The target is a putative phosphoglycerate mutase from Micrococcales.

Target sequence: MSTGRRLVVLRHGETEFNAAGRWQGQFDAPLSERGHVQAAEAARMLASYSPKCVVASDLSRAADTGRAVAEAAGIPITYDARLREVNVGDWAGLTNAQIREQSGDLLERIDAGEDLRRGGTGETLDEVARRVHAAALEVAERMAPDTTTVIATHGVAGRALVAALTGIAQHTAWLGVGNLGNCHWAVVEDGSRGWRMTGWNLPV

Starting nanobody, numbered sequentially along the chain: QVQLQESGGGLVQAGGSLRLSCVASGRTYTINDAVWFRQAPGKERKFVAAINDEQTIYAESVKGRFTISRDNAKNTVHLQMNSLKPEDTAVYYCHSHDLRTVRNYWGKGTQVTVSS

Co-folded model of the target and the binder:
């Protein structure tokens, strides 16, 4: 049944780890100065969607990005830990080269689509998808018809969320759907045939 | 209310050592995740070291010379800085994010000056 609900799935602004090509996972890296500028620019653009609220990951980079949107639009924000980035375990803070040095071919196998546990103790993509999907459904249940909610989250988490909500297999999305940029967003709308992605990786 | 407070900075000769401390005021916030940054005059703030329950992470420029550690009993994070170089001269800031309240805390910074 169509409700006209719209979710805007926003990836946080830049951190120094992003700029340096370092994996972050659930390590709490704050926004860089550039990341704050990006968040302010995205917030101005997203205010034009007339959102009713923001739901953000509680990691500082996503929370601060979501807060910028909430302030610009004059709307409430809440936080949900299920929207956190993939837990990358022992890979937090490492570059691809450093991961290859200590982990053999695990990074290449993940890139090729094997759903291996990141960093030994981290998460699989399937585990991420389950928790972000549950969070998104809960948000959707609270939404009035024809309203917009902004979900402020992360790169892997955001793609997994959109794929789960729209019925795209996680493996297919991993291989075929590109990355969200910092402070880029996706748009997913609930129509007569369910949730559909109507925008991906939209820039300021 | 909650304030992070850095201490231990000062003037030191190249090759010397300093130990920075970051403590949270009050008893309502326990530091868990912490990040040290530094900012040289006219430069952007740069990542130095970070710690959480699982691991420590260092910038390449300080790896092997600096050690971050956490003393939970004293609600304090330390940055041991050895083999200091003039390029380590900066204001050092402590940052911590409280996941319970989703708030960021920053200290006011402590000056480290390394003379040749």

Every structure and every change in binding described here is a computed prediction, and none has been measured.

## Mutant 1: H97L

We need a binder at least as good as the starting design. Is H97L predicted to clear that bar? No, it falls far short.

In the binder's CDR3, H97 rests against target D28 and S60 and hydrogen-bonds to the backbone of target D58. Leucine cannot form that bond, and the mutant has no reliable docked position. This polar spot probably needs more than bulk.

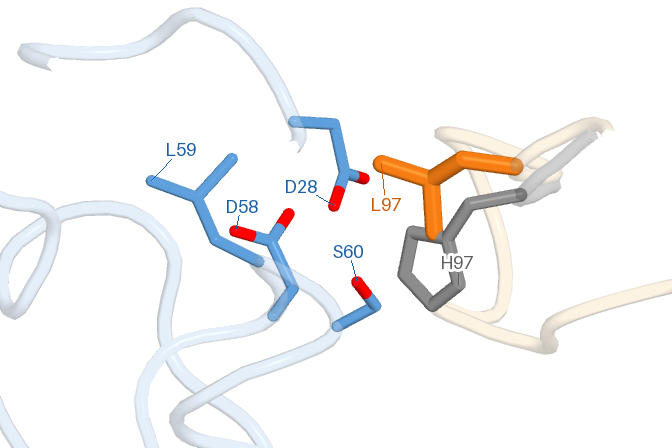
H97L, overlaid on the earlier design's pose near target D28, D58, L59 and S60, with the old side chain gray, the new one orange and target residues blue. Here and below, any dashes link polar atoms that lie close in one sampled model; only those that persist from model to model count as bonds in the text.

## Mutant 2: A50T

Should we expect A50T to leave binding intact, or change it? Change it, for the worse.

Binder A50, in CDR2, lies against F27 in a target loop. Threonine keeps that contact, so the contacts alone do not explain the loss. Its larger, branched side chain may sit less comfortably beside the ring.

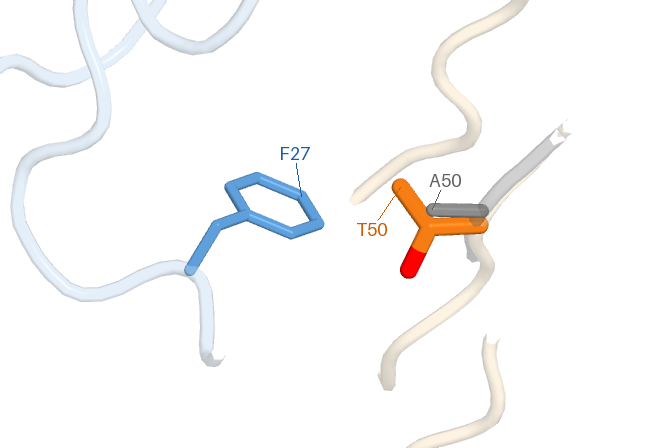
A50T beside target F27.

## Mutant 3: N104K

Is the predicted effect of N104K on affinity enhancing, neutral or detrimental? Strongly detrimental.

N104, in the binder's CDR3, hydrogen-bonds to D64 on a target helix. Lysine might seem a natural partner for aspartate, yet the mutant cannot be placed with confidence. The short reach of asparagine may matter more here than an opposite charge.

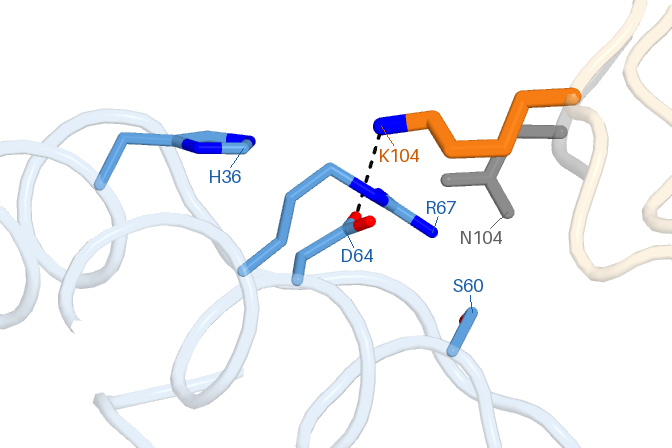
N104K near target H36, S60, D64 and R67.

## Mutant 4: D33N+H95Q

How would D33N+H95Q change the binder's modelled engagement with the target? It weakens it.

Binder D33, in CDR1, sits near the like charge of target D28. Asparagine removes that charge and keeps no lasting contact. In CDR3, H95 leans on target P30, which glutamine only grazes. Binder R45 gains a hydrogen bond to the backbone of target L31. The looser fit at P30 may outweigh these benefits, but this mutant cannot separate the two swaps.

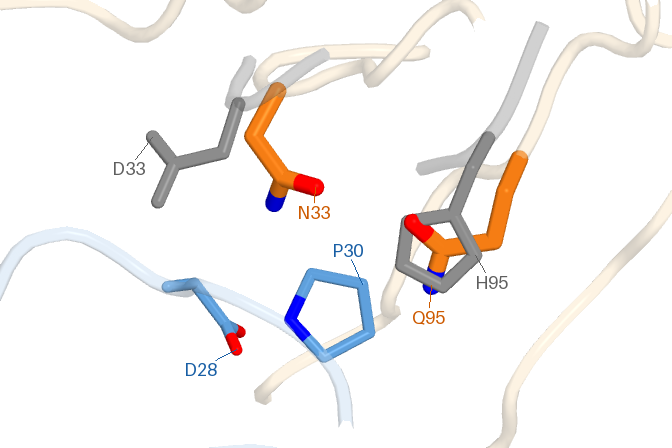
D33N+H95Q with target D28 and P30.

## Mutant 5: V102A

What is the computed verdict on V102A? Unfavorable: much weaker binding.

The binder's CDR3 residue V102 nestles against target D58 and Y79, while its backbone hydrogen-bonds to target R67. With alanine, no dependable complex emerges. Alanine has the same backbone, so the likely cause is the loss of two methyl groups that help seat the loop.

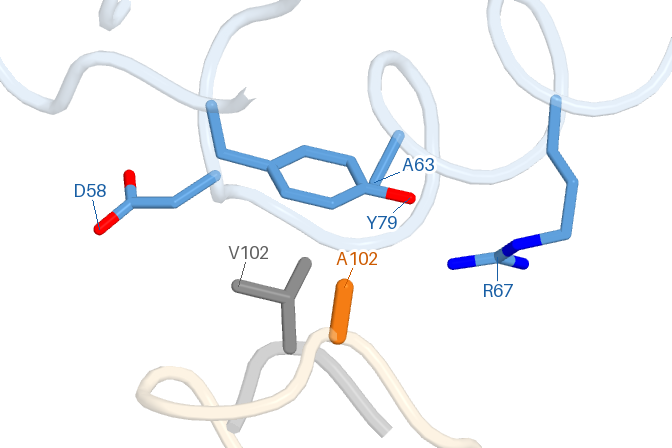
V102A among target D58, A63, R67 and Y79.

## Mutant 6: N104Y

Is N104Y predicted to be at least as good as the running best, still the starting design? No, it falls well short.

Tyrosine can donate a hydrogen bond, as binder N104 does to target D64, but from the far end of a large ring. As with lysine, the binding pose becomes uncertain. Both results suggest that this position suits a compact polar side chain.

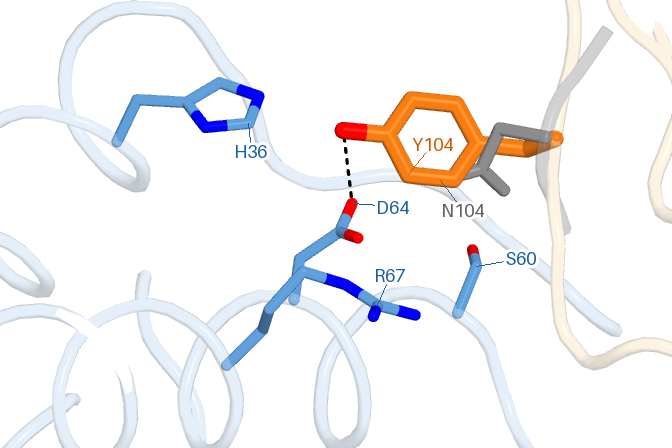
N104Y near target H36, S60, D64 and R67.

## Mutant 7: N52V

Should we expect N52V to preserve binding or alter it? Alter it, and much for the worse.

In the binder's CDR2, N52 touches target F27, and so does valine. Binder D33 even ceases to lie close to the like charge of target D28. Neither observation explains the drop. Perhaps a branched, nonpolar residue disturbs the shape of CDR2.

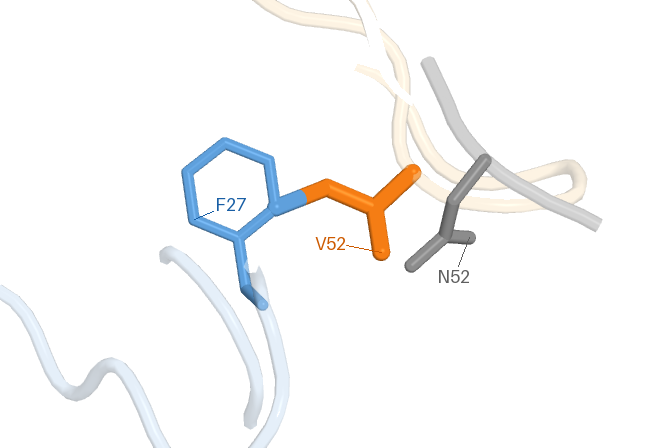
N52V beside target F27.

## Mutant 8: Y58P+H95N

Would Y58P+H95N enhance predicted affinity, leave it alone or harm it? Harm it, severely.

Binder Y58, in CDR2, only brushes target R22, and proline loses even that. Shortening binder H95 to asparagine gives up the contact with target P30. Proline may also strain the backbone, so either swap could be responsible. Still, both mutants that replace H95 loosen the hold on P30, and both fare worse.

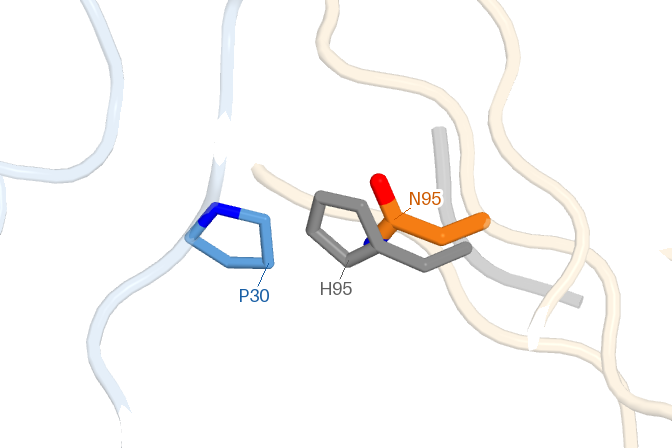
The H95N swap beside target P30.

## Mutant 9: D33N+L99R

What would D33N+L99R do to modelled engagement? It leaves it about the same.

Binder L99, in CDR3, touches target D58. Arginine instead forms a salt bridge with target D28 and a hydrogen bond to the backbone of target Q26, but it also presses against the like-charged target R84. Binder N33 makes no stable contact, and binder N104 adds a hydrogen bond to target S60. Attraction and repulsion may cancel, though the share of each swap is unknown. The running best stays.

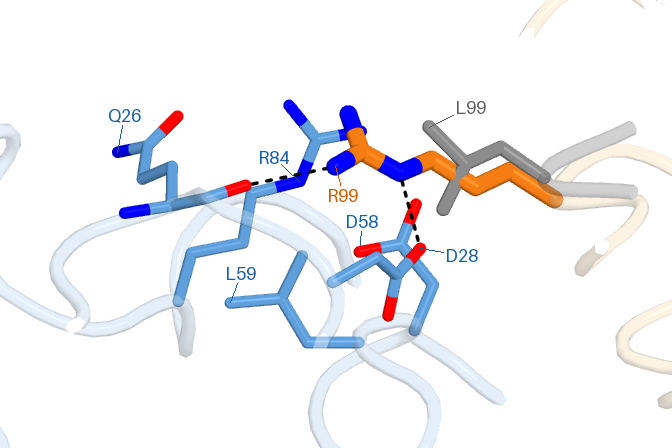
The L99R swap among target Q26, D28, D58, L59 and R84.

## Mutant 10: V35P+I51V

Where does the prediction come down on V35P+I51V? Unfavorable: far weaker binding.

Binder V35, in CDR1, skims target D28, and binder I51, in CDR2, skims target F27. Neither replacement stays in touch with the target. Such faint contacts hardly account for so large a loss. Proline, which lacks a backbone NH, might upset the nanobody's own structure, but it is not tested alone.

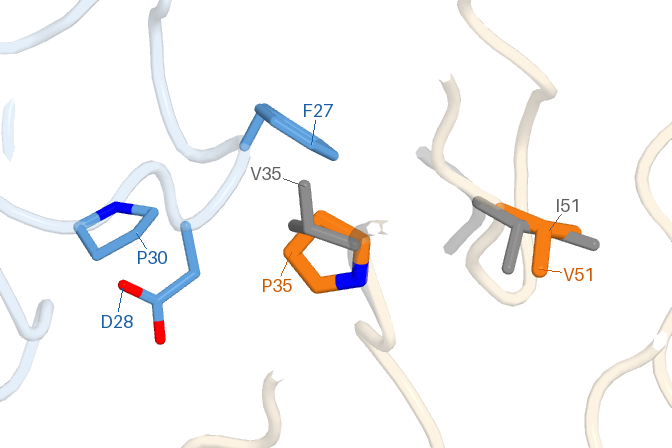
V35P+I51V near target F27, D28 and P30.

## Mutant 11: N52L+H97N

Does N52L+H97N match the running best in predicted binding? No, it falls far below it.

The mutant has no trustworthy pose. The swaps put a nonpolar residue at binder position 52, beside target F27, and remove the histidine ring that meets target D28, D58 and S60. Each position has already proved sensitive on its own, so the loss cannot be assigned to just one.

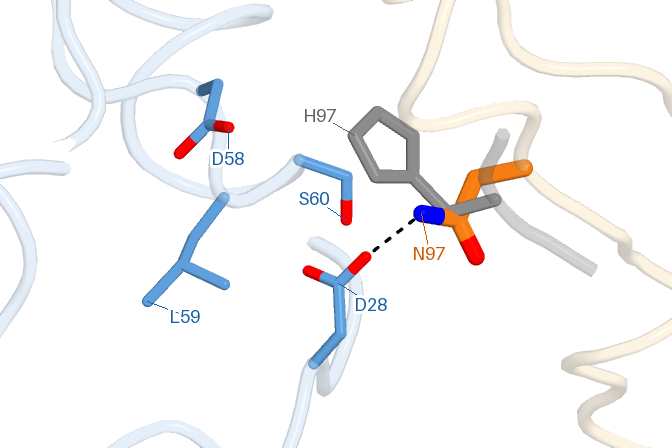
The H97N swap near target D28, D58, L59 and S60.

## Mutant 12: V35A+I57N

Should we expect binding to stay as it is with V35A+I57N, or to change? To change, for the worse.

Binder I57, in CDR2, spans target F17, F27, A92 and G93. Asparagine keeps the two rings but loses A92 and G93, while alanine at binder position 35 gives up a light touch on target D28. New hydrogen bonds join binder N52 to the backbone of target D28, and the backbone of binder Y58 to target R22. They apparently cannot make up for the lost nonpolar contact.

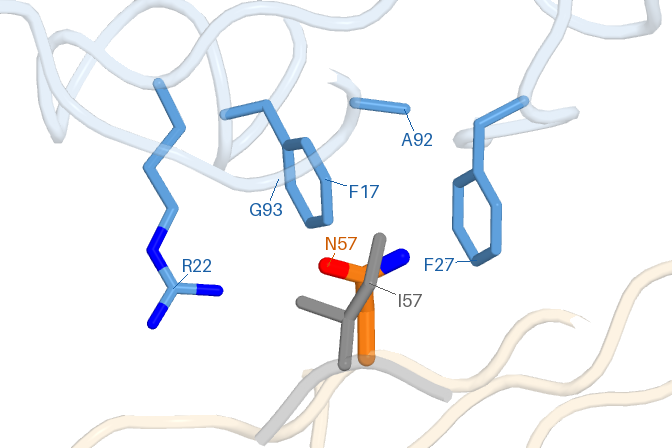
The I57N swap among target F17, R22, F27, A92 and G93.

## Mutant 13: Q55V+L99D

How does the computed effect of Q55V+L99D rate: enhancing, neutral or detrimental? Heavily detrimental.

Binder Q55, in CDR2, lies along target F27 and hydrogen-bonds to the backbone of target A92, a bond that valine's side chain cannot make. Aspartate at binder position 99 brings negative charge toward target D28 and D58. No convincing pose is found, and either swap could be the cause.

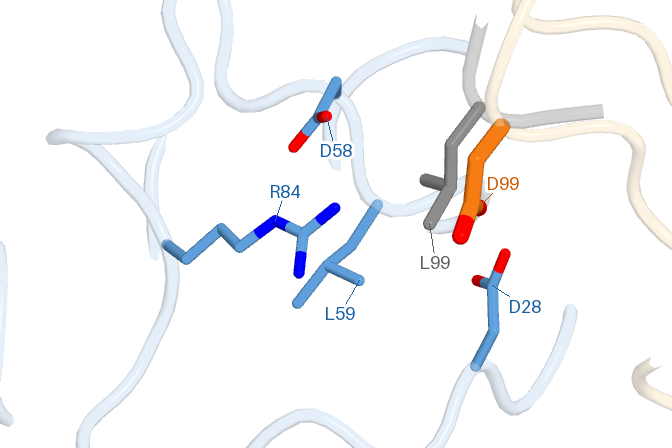
The L99D swap near target D28, D58, L59 and R84.

## Mutant 14: L99F

How would L99F affect predicted engagement? It strengthens it.

Where binder L99 reaches only target D58, phenylalanine reaches target D28, D58, L59 and R84. A broad, uncharged ring plausibly fills this site without repelling either its acidic or its basic residues. Binder D33 also no longer sits close to the charge of target D28. L99F is carried forward as the running best.

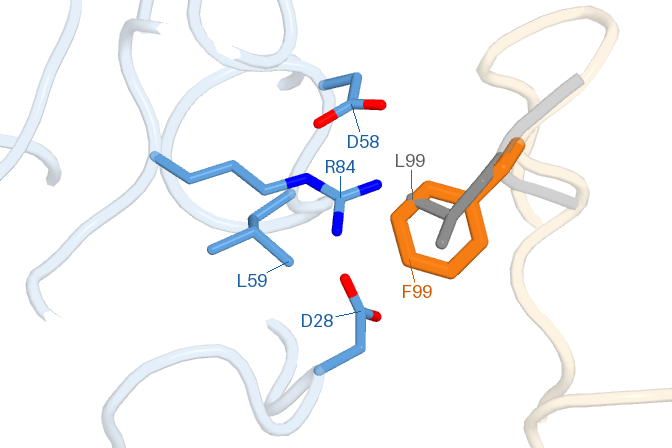
L99F among target D28, D58, L59 and R84.

## Mutant 15: D33N

What is the modelled verdict on D33N, added to L99F? Favorable: stronger binding.

Binder D33 now only grazes target D28, and asparagine has no persistent contact, so no new bond explains the gain. Removing a negative charge near an acidic patch may relieve longer-range repulsion. The earlier pairs containing D33N may have masked this benefit, although they also lacked F99. The running best becomes D33N+L99F.

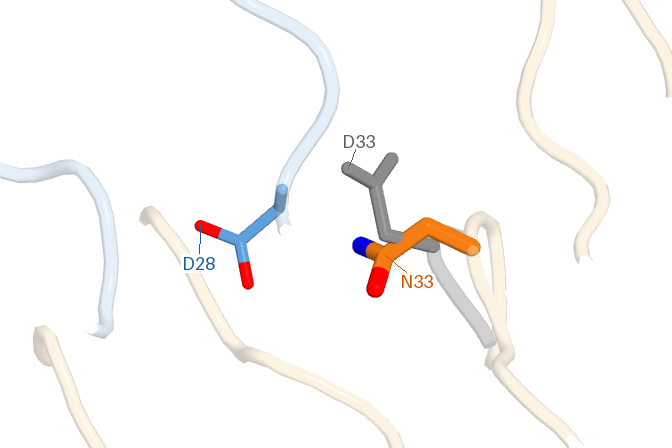
D33N near target D28.

## Mutant 16: V102W

Is V102W expected to do at least as well as the running best? No, it misses by a wide margin.

Tryptophan keeps valine's contacts with target D58 and Y79 and the backbone hydrogen bond to target R67. However, binder F99 loses touch with target R84, which hints that the large ring displaces CDR3. With alanine also faring badly, position 102 seems to need something close to valine in size.

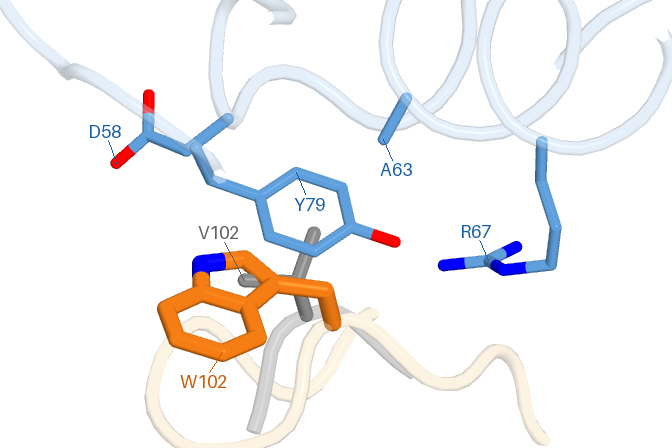
V102W among target D58, A63, R67 and Y79.

## Mutant 17: A50G+N52D

Should we expect A50G+N52D to leave binding unchanged, or shift it? Shift it, for the better.

Binder A50 and N52 both rest against target F27, whereas glycine and aspartate only brush it. Binder V35 now meets the ring instead. Glycine may make room for F27 to settle, which would fit the loss with threonine, while aspartate keeps the shape and polarity of asparagine. Neither swap is tested alone, so the credit goes to the pair, and both are carried forward.

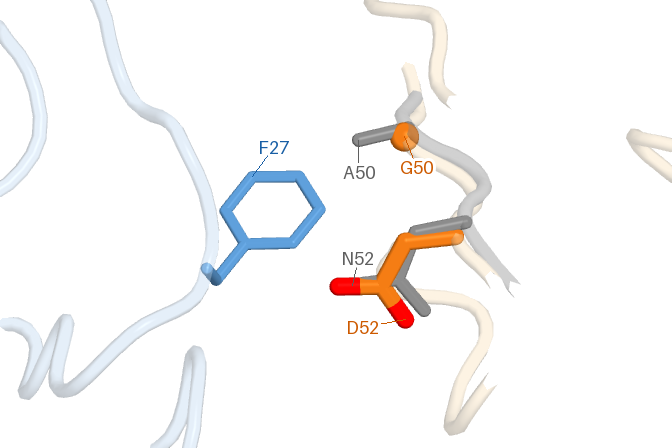
A50G+N52D beside target F27.

## What the target wants

The best design overall is D33N+A50G+N52D+L99F, with a confidently modelled interface and far better predicted binding than the starting nanobody.

Final sequence: QVQLQESGGGLVQAGGSLRLSCVASGRTYTINNAVWFRQAPGKERKFVAGIDDEQTIYAESVKGRFTISRDNAKNTVHLQMNSLKPEDTAVYYCHSHDFRTVRNYWGKGTQVTVSS

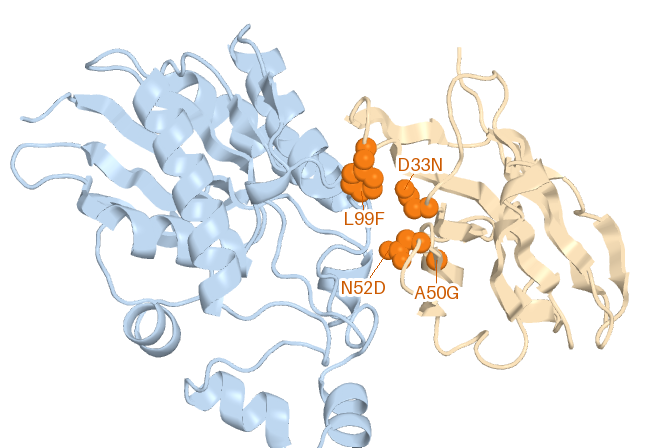
The whole final complex, with the target pale blue, the binder pale orange and the side chains that differ from the start as orange spheres.

In CDR3, the predictions favor an uncharged aromatic ring at binder position 99, against target D28, D58, L59 and R84. They favor keeping H97 for its hydrogen bond to the backbone of target D58, the mid-sized V102 against target D58 and Y79, and the short, polar N104 opposite target D64.

Around target F17 and F27, they favor nonpolar contact from binder I57 and V35, with a very small residue at position 50 paired with a short polar one at 52. Target P30 is covered by binder H95, F37 and W106. Binder F47 meets target E16 and F17, and binder E60 hydrogen-bonds to target Q98, though these framework residues are never varied.

The predictions argue against a negative charge at binder position 33, branched side chains at 50 or 52, a much smaller or larger residue at 102, and long or bulky ones at 104. Mutants that introduce proline, replace H95, or put aspartate at 99 also fare poorly, but those warnings rest on paired swaps and are less certain.